Target, adenylate cyclase from Campylobacterales: MNDKELYSKLAIFGKKLLERPALEDGMHLIANYAKEITTASRCSIFIHNKEKKTLWTAFADSIDTIKIPDDKGIVGKTLKNKIEIIVNNPYGDPDFFTTVDAKSGFTTKNIASIPIFDSTKKVIGVLQFLNKDGGFDEKDIRFIKFFAHYVSSYLELASVYGEI

Starting minibinder: NDDDDDEEEEEEEEELERFKRKYESDMLLHFIDQLKDRLAKIDNDGDDDDDEEQRKKMIALIEAYFDRVNELMQ

Structure prediction before any mutation:
């Protein structure tokens, strides 16, 4: 997908998100566009509960809400280090939390994990993508980081409005 | 000679960066307007402590979004 086509899709996404859909519809909108643009098989949106020290999925493809300690897995590492992480061999990575795959029967082949920064530059969550053919590359990460600004603002509004 | 191709790529990259800044700025300005409209509703109906805390959070977010817009317009 060339850059013009990519940003045309972003313009459509942005217009729809500006209408501020209800939380559930907004999460689906975000996840569907993110997967279409990256060609990842799954997208999860983790929210950090700092008081409970957990990461929980506001959205996760094909599974119920996951709640994990904020220091576990690739998402916990992303939260702690505040930088994106690409893992192209998860089962060979000591930080990969295999329990979710074991329970779900889904096999994670590669991961892109990106911190979501709020308007005060604090990490409020983690955007996770699973299973892109050929793996995730630096162009994917640059795009996802830009995309995360939209996700951040949407989540901040949802929080302020009491929807999360 | 393909010197024109190199200039075209640089112009596309500059256009892309301008698009990214403009798009994020427009989104934040739109959300500021939504926050202002919501604040007006709270001020009309607000008479408890939960409304006052929510009001403070909305004002802080409006200020943060204006600061971000100013950065993008640099």

All structures and binding outcomes described here were computed, and none was measured.

## Mutant 1

Asp4Asn/Gln34Glu/Tyr65Trp was predicted to improve binding and became the working design. On the binder's first helix, Gln34 had hydrogen-bonded to the backbone of target Leu18; Glu34 instead formed a salt bridge with Arg20 and a hydrogen bond to Tyr161. On the second helix, Trp65 kept the tyrosine's hydrogen bond to target Glu156 but lay against Ser153 and Leu157 rather than Ser119. Position 4 made no lasting contact in either form. Charge pairing and the larger ring may both have helped, but neither was tested alone.

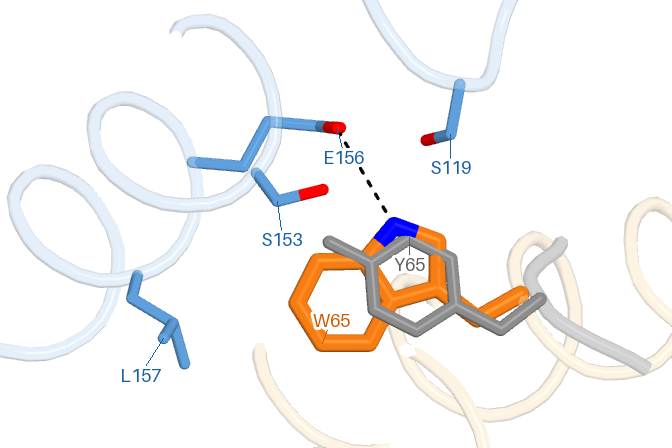
Tyr65Trp, with the old side chain in gray, the new one in orange, and target Ser119, Ser153, Glu156 and Leu157 in blue. Throughout, dashed lines are the polar contacts of just the one model drawn; the text counts only contacts that most of the models share.

## Mutant 2

Lys20Met/Leu35Tyr/Gln54Glu was predicted to impair binding severely. No reliable complex emerged. In the working design, Lys20 rested on target Phe146, Leu35 met Leu157 and Tyr161, and Gln54 hydrogen-bonded to the backbone of Val160. Tyrosine may have crowded the leucine's site, and glutamate lacks glutamine's hydrogen-bond donor, but the effects could not be separated.

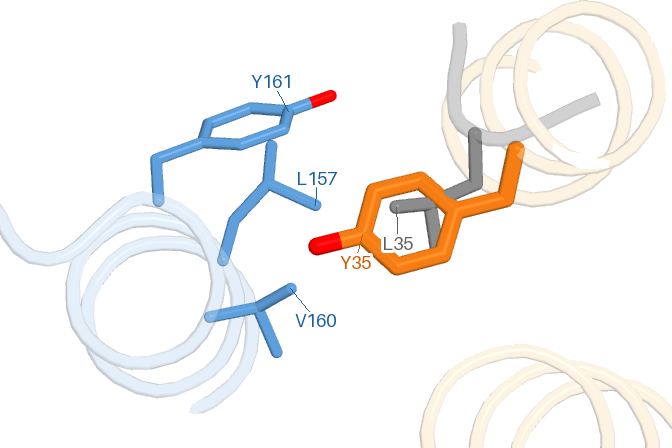
Leu35Tyr beside target Leu157, Val160 and Tyr161.

## Mutant 3

With Met27Lys alone, predicted binding was greatly impaired, and the binder could not be placed with confidence. Met27, in the first helix, had nestled against target Leu18, Tyr150 and Ser153. Lysine is similarly long and flexible, so the likely problem was its charge, which is costly to bury on a largely nonpolar surface.

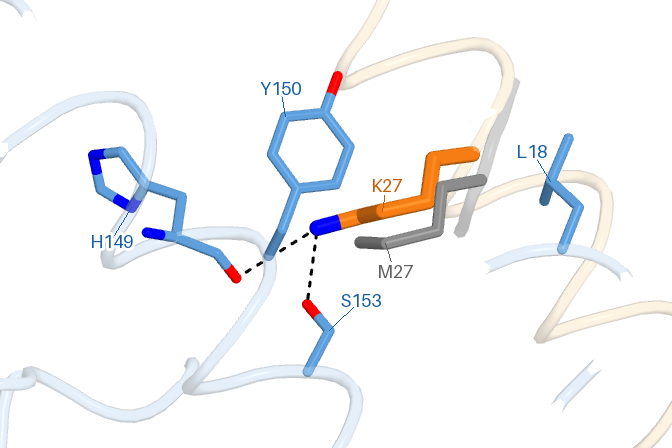
Met27Lys with target Leu18, His149, Tyr150 and Ser153.

## Mutant 4

The model predicted that Glu24Lys/Arg38Ala/Gln54Ile would sharply impair binding. It offered no dependable arrangement of the two chains. Glu24 had touched target His149, Arg38 had lain along Tyr161, and Gln54 had bonded to the Val160 backbone. The substitutions reversed a charge, shortened a long side chain and removed a hydrogen-bonding group, any of which might have contributed.

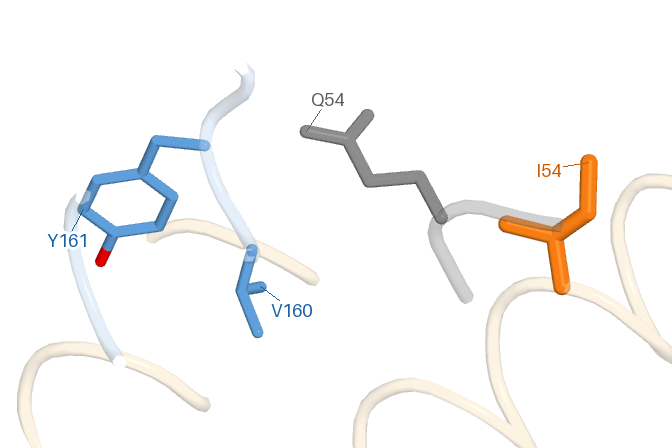
Gln54Ile, laid onto the earlier design's pose, near target Val160 and Tyr161.

## Mutant 5

Lys57Arg was predicted to leave binding essentially unchanged. Lys57, on the second helix, had only grazed target Val160, whereas arginine leaned against it and hydrogen-bonded to the backbone of Ser159. These added contacts brought no evident benefit, perhaps because they lay at the rim of the interface. The working design kept lysine.

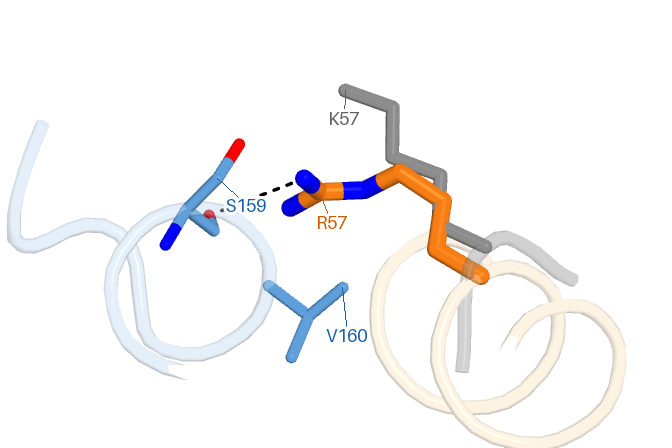
Lys57Arg next to target Ser159 and Val160.

## Mutant 6

Leu16Tyr was predicted to impair binding. Leu16, in the first helix, had sat against target Tyr7 and Phe143, with a backbone hydrogen bond to Tyr7. Tyrosine still touched both rings and reached Arg142, bonding to its backbone, but the bond to Tyr7 disappeared. Nearby, binder Phe19 gained contact with target Phe146, while binder Tyr23 lost its bond to the backbone of target Ala11. The bulkier, more polar ring may have unsettled a fit that suited leucine.

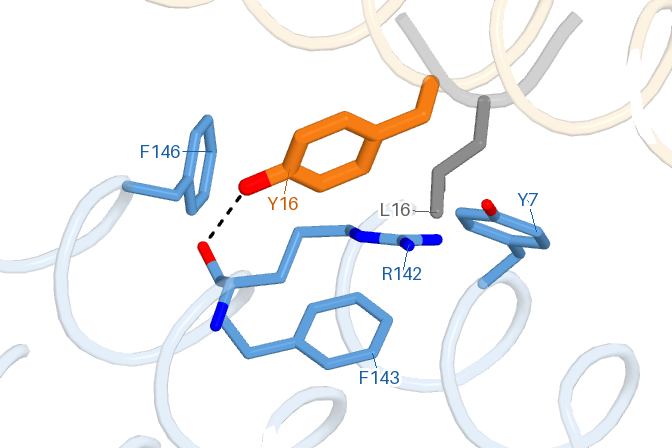
Leu16Tyr among target Tyr7, Arg142, Phe143 and Phe146.

## Mutant 7

For Leu16His/Glu34Arg/Leu61Tyr, the prediction was strongly impaired binding. The complex was too uncertain to show new contacts. Histidine brought polarity to the site by target Tyr7 and Phe143, and tyrosine added bulk where Leu61 had met Glu156 and Val160. Arg34 put a positive charge where glutamate had paired with target Arg20. Each was a plausible liability.

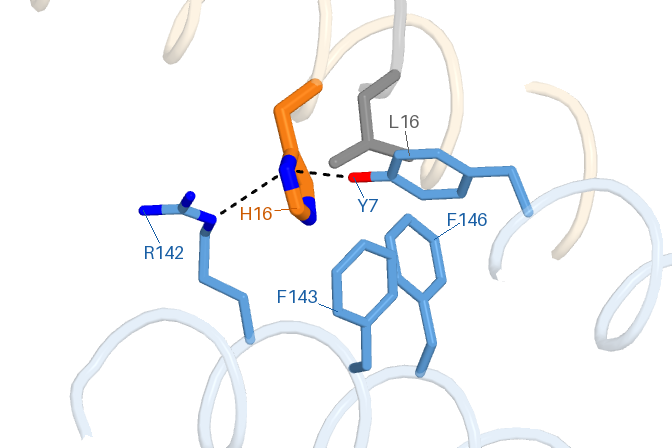
Leu16His with target Tyr7, Arg142, Phe143 and Phe146.

## Mutant 8

On its own, Glu24Arg was predicted to impair binding drastically. No trustworthy pose remained. Glu24 had lain against target His149, a modest contact that did not fully explain so large an effect. Together with the lysine in mutant 4, the result suggested that a long, positive side chain was poorly suited to this first-helix position.

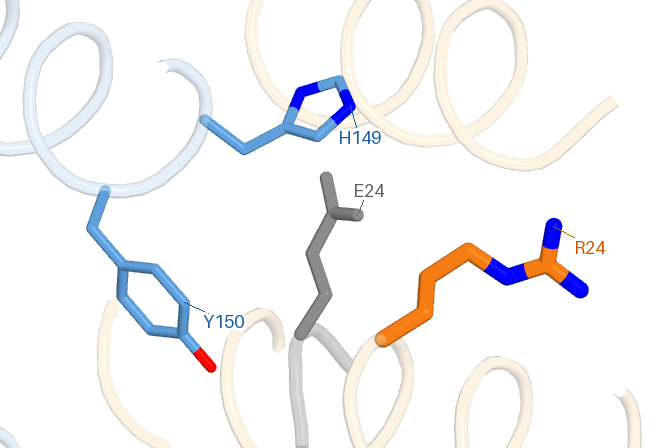
Glu24Arg, superimposed on the earlier design's pose, by target His149 and Tyr150.

## Mutant 9

Predicted binding was heavily impaired by Leu61Met. Leu61, on the second helix, had fitted against target Glu156 and Val160, and with methionine the binder's placement became uncertain. Both residues are nonpolar, so leucine's compact, branched shape may have mattered, as the tyrosine in mutant 7 also hinted. The known contacts did not account for the size of the loss.

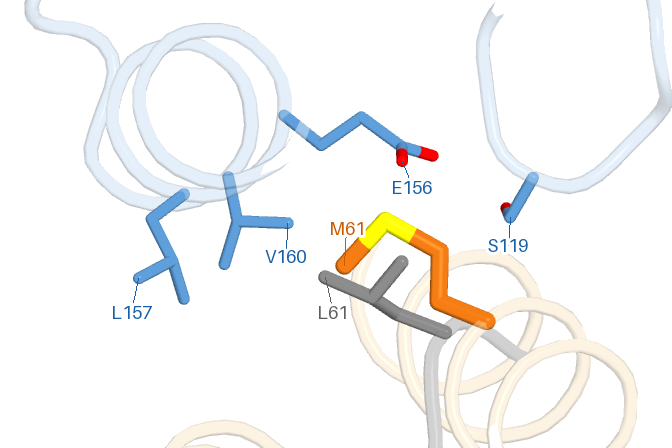
Leu61Met near target Ser119, Glu156, Leu157 and Val160.

## Mutant 10

Met27Gln/Leu28Phe/Arg38Val was predicted to impair binding by a wide margin. It yielded no credible docked structure. Glutamine put a polar amide at the methionine's site by target Leu18 and Tyr150, phenylalanine enlarged a residue that had only brushed Ser153, and valine shortened the side chain facing Tyr161. Polarity at position 27 was a reasonable suspect after mutant 3, though it was not isolated here.

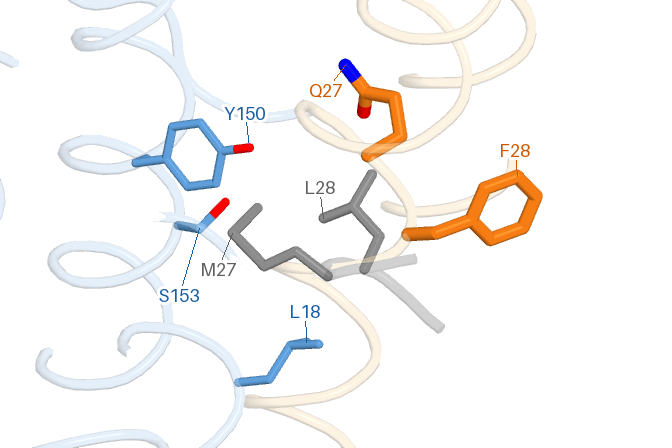
Met27Gln and Leu28Phe, overlaid on the earlier design's pose, with target Leu18, Tyr150 and Ser153.

## Mutant 11

The single substitution Leu16Gln was predicted to impair binding. Glutamine stayed against target Tyr7 but lost leucine's contact with Phe143 and the backbone hydrogen bond to Tyr7. Tyrosine, histidine and glutamine all carry polar groups, and every mutant with one of them here fell behind, suggesting that this aromatic patch preferred a purely nonpolar partner.

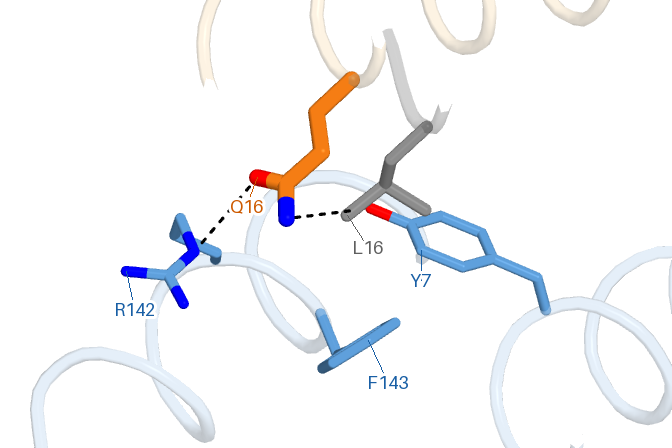
Leu16Gln beside target Tyr7, Arg142 and Phe143.

## Mutant 12

According to the prediction, Glu12Asn/Leu35Ala/Arg68Ser impaired binding. Asn12 removed a negative charge from near target Asp3 and made no persistent contact, while Ser68 skimmed Ser119 much as Arg68 had skimmed His149. Ala35 no longer reached target Leu157 or Tyr161. Among the neighbouring binder residues, Phe31 also lost Leu157 and Glu34 lost its hydrogen bond to Tyr161. A loosening of this hydrophobic cluster was a plausible cause, although the other substitutions could have contributed.

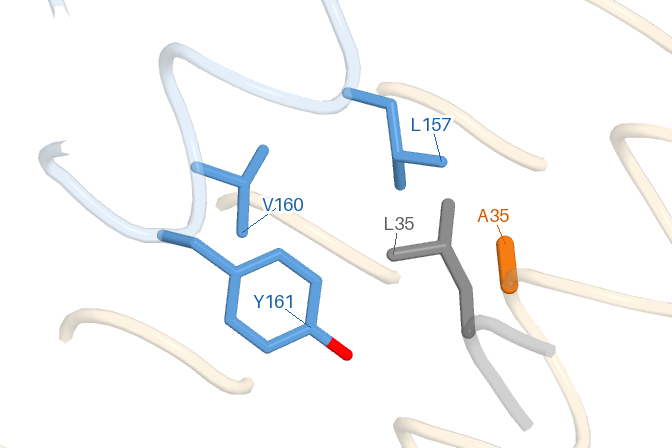
Leu35Ala opposite target Leu157, Val160 and Tyr161.

## Mutant 13

Lys22Tyr/His30Ala/Gln54Glu was predicted to impair binding greatly. The model could not settle on a complex. Lys22 had made no regular contact, but His30 had touched target Leu18 and hydrogen-bonded to its backbone, which an alanine side chain cannot do. Glu54 again removed the donor facing target Val160. Every mutant that replaced Gln54 fared badly, though always with other substitutions present.

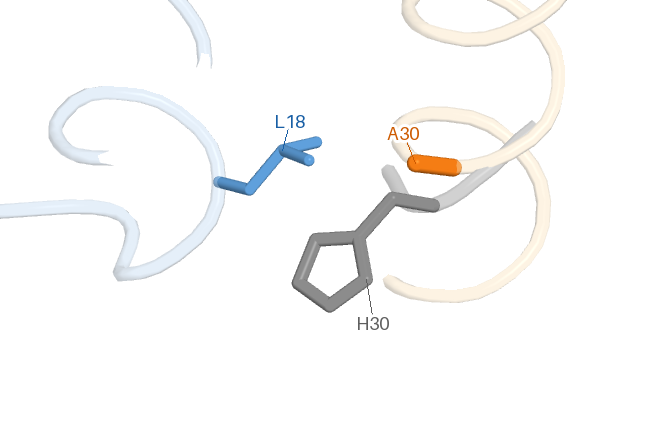
His30Ala, placed on the earlier design's pose, near target Leu18.

## Mutant 14

Asp26Glu was predicted to improve binding greatly, and it joined the substitutions of mutant 1 in the working design. Asp26 had scarcely reached target Leu18, whereas glutamate, one methylene longer, rested against it. Further along the first helix, binder Glu12 gained salt bridges with target Lys139 and Arg142, and binder Glu15 met target Tyr7. Binder Phe19 left Tyr7, and binder Tyr23 parted from target Ala11.

These changes suggested that the helix had reseated. Glutamate also favors helices more than aspartate does, so the gain may have owed more to the whole helix than to the contact with Leu18.

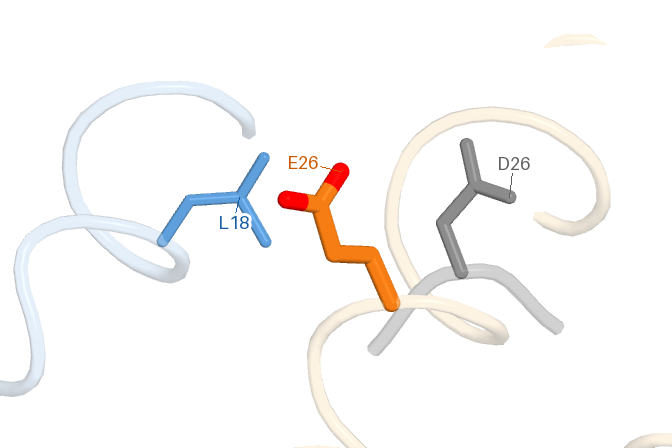
Asp26Glu next to target Leu18.

## Mutant 15

Introduced into the new working design, Met27Lys was predicted to impair binding severely. Met27 now lay against target Leu17 and Tyr150. Lysine kept both contacts and added a hydrogen bond to Ser153, but a neutral hydroxyl was probably poor compensation for drawing a charge out of water.

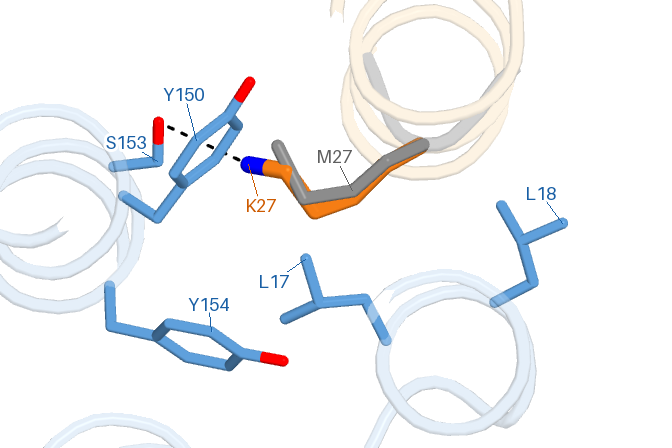
Met27Lys among target Leu17, Leu18, Tyr150, Ser153 and Tyr154.

## Mutant 16

A large impairment of binding was predicted for Glu17Asp/Met27Lys/Asp51Asn. Binder positions 17 and 51 had no stable target contact before or after. Lys27 touched target Tyr150 and bonded to Ser153, but lost the methionine's contact with Leu17. As mutant 15 had shown, the lysine alone was enough for a loss of this order.

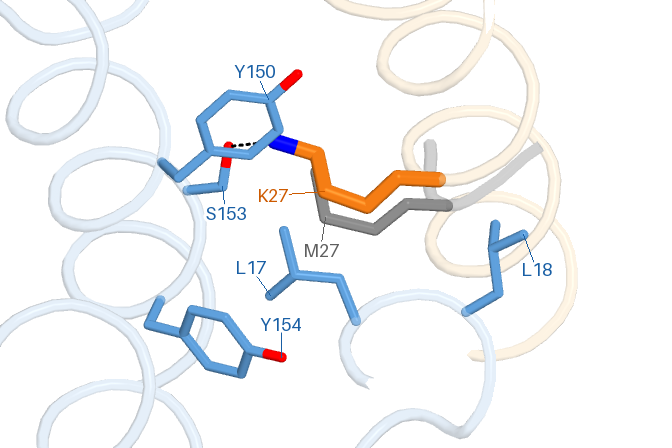
Met27Lys with target Leu17, Leu18, Tyr150, Ser153 and Tyr154.

## Mutant 17

Met27Lys/Arg38Lys/Met58Val was predicted to impair binding sharply. Lys27 again gave up target Leu17 and bonded to Ser153. Lys38 kept the arginine's contact with Tyr161 and added Val160, while Val58 only glanced off Val160, where Met58 had covered both. Binder Glu34 recovered a salt bridge with target Arg20, but binder Phe19 lost target Leu17 and Tyr150. With Lys27 present, the other substitutions could not be judged.

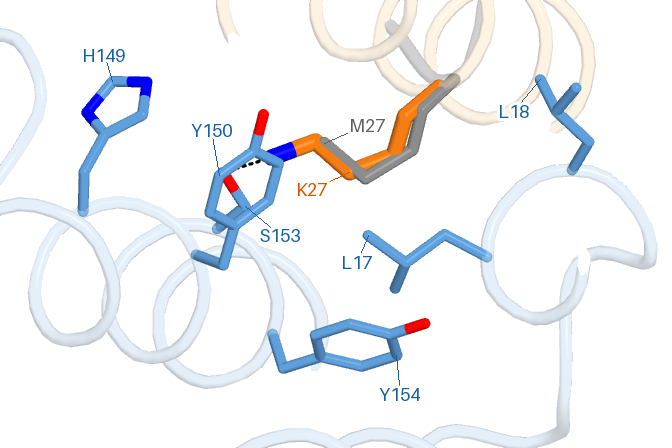
Met27Lys shown with target Leu17, Leu18, His149, Tyr150, Ser153 and Tyr154.

## Mutant 18

In the model, Glu11Val/Phe19Glu/Ala64Gln greatly impaired binding. Phe19 had occupied a hydrophobic pocket formed by target Leu10, Phe13, Gly14, Leu17, Phe146 and Tyr150, and glutamate engaged none of it. Binder Glu12 also lost its salt bridges. Val11 removed a like charge near target Asp3, and Gln64 hydrogen-bonded to Ser119, which alanine had hardly reached. The emptied pocket was the likeliest cause, though no single mutant confirmed it.

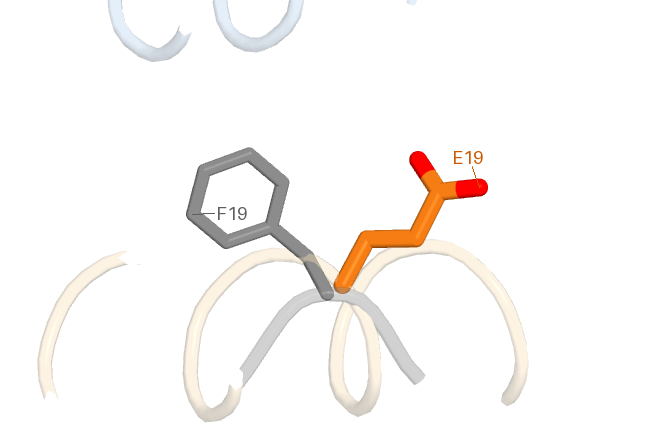
Phe19Glu, with the old binder laid onto the new pose and no target residue close enough to draw.

## Mutant 19

Glu12Lys was predicted to impair binding. Glu12 had paired with target Lys139 and Arg142 despite lying near Asp3, whereas lysine made only marginal contact with Asp3 and Tyr7. Binder Phe19, Glu26 and His30 also lost their respective contacts with target Leu17, Leu18 and Arg20. The salt bridges had probably helped anchor the helix, outweighing any repulsion from Asp3.

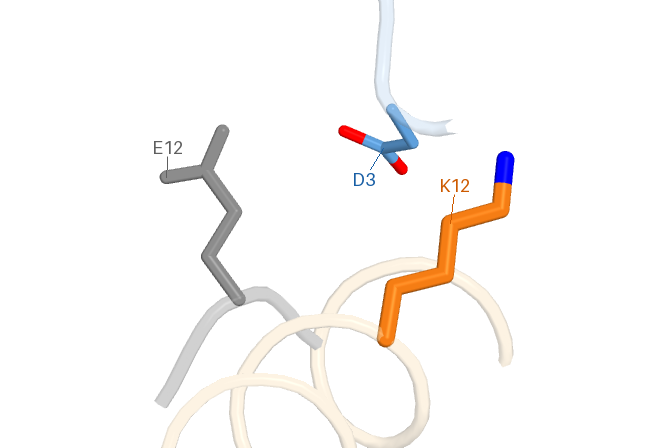
Glu12Lys, with the old binder laid onto the new pose, near target Asp3.

## What the predictions favor

The best design was mutant 14, carrying Asp4Asn/Asp26Glu/Gln34Glu/Tyr65Trp. It had a confidently modelled interface and was predicted to improve binding greatly over the starting design.

Final sequence: NDDNDDEEEEEEEEELERFKRKYESEMLLHFIDELKDRLAKIDNDGDDDDDEEQRKKMIALIEAWFDRVNELMQ

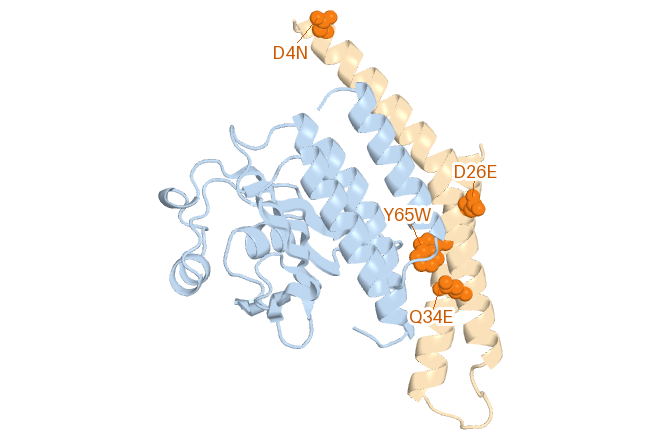
The whole final complex, with the target in pale blue, the binder in pale orange and side chains that differ from the start as orange spheres.

The predictions favored a nonpolar strip along the binder's first helix: Leu16 against target Phe143 and Phe146, Phe19 in the adjoining pocket, Met27 against Leu17 and Tyr150, and Phe31 and Leu35 around Leu157. From the second helix, Met58, Leu61 and Trp65 covered the target surface from Ser153 to Tyr161. Single substitutions supported leucine at 16 and 61 and methionine at 27; the rest relied on contacts or combined mutants.

Around that strip, the predictions favored glutamate at binder position 12 for target Lys139 and Arg142, at 24 for hydrogen bonds to His149 and Tyr150, and at 26 beside Leu18. Hydrogen bonding from His30 to target Arg20, from Glu34 to Tyr161 and from Gln54 to the Val160 backbone looked worth keeping, on weaker evidence.

They disfavored positive charge at binder positions 12, 24 and 27, polar groups at 16, and even a conservative change to methionine at 61. Mutants that shrank or enlarged Leu35, or made position 19 acidic, also fell behind. An extra hydrogen bond did not make up for disturbing the nonpolar fit.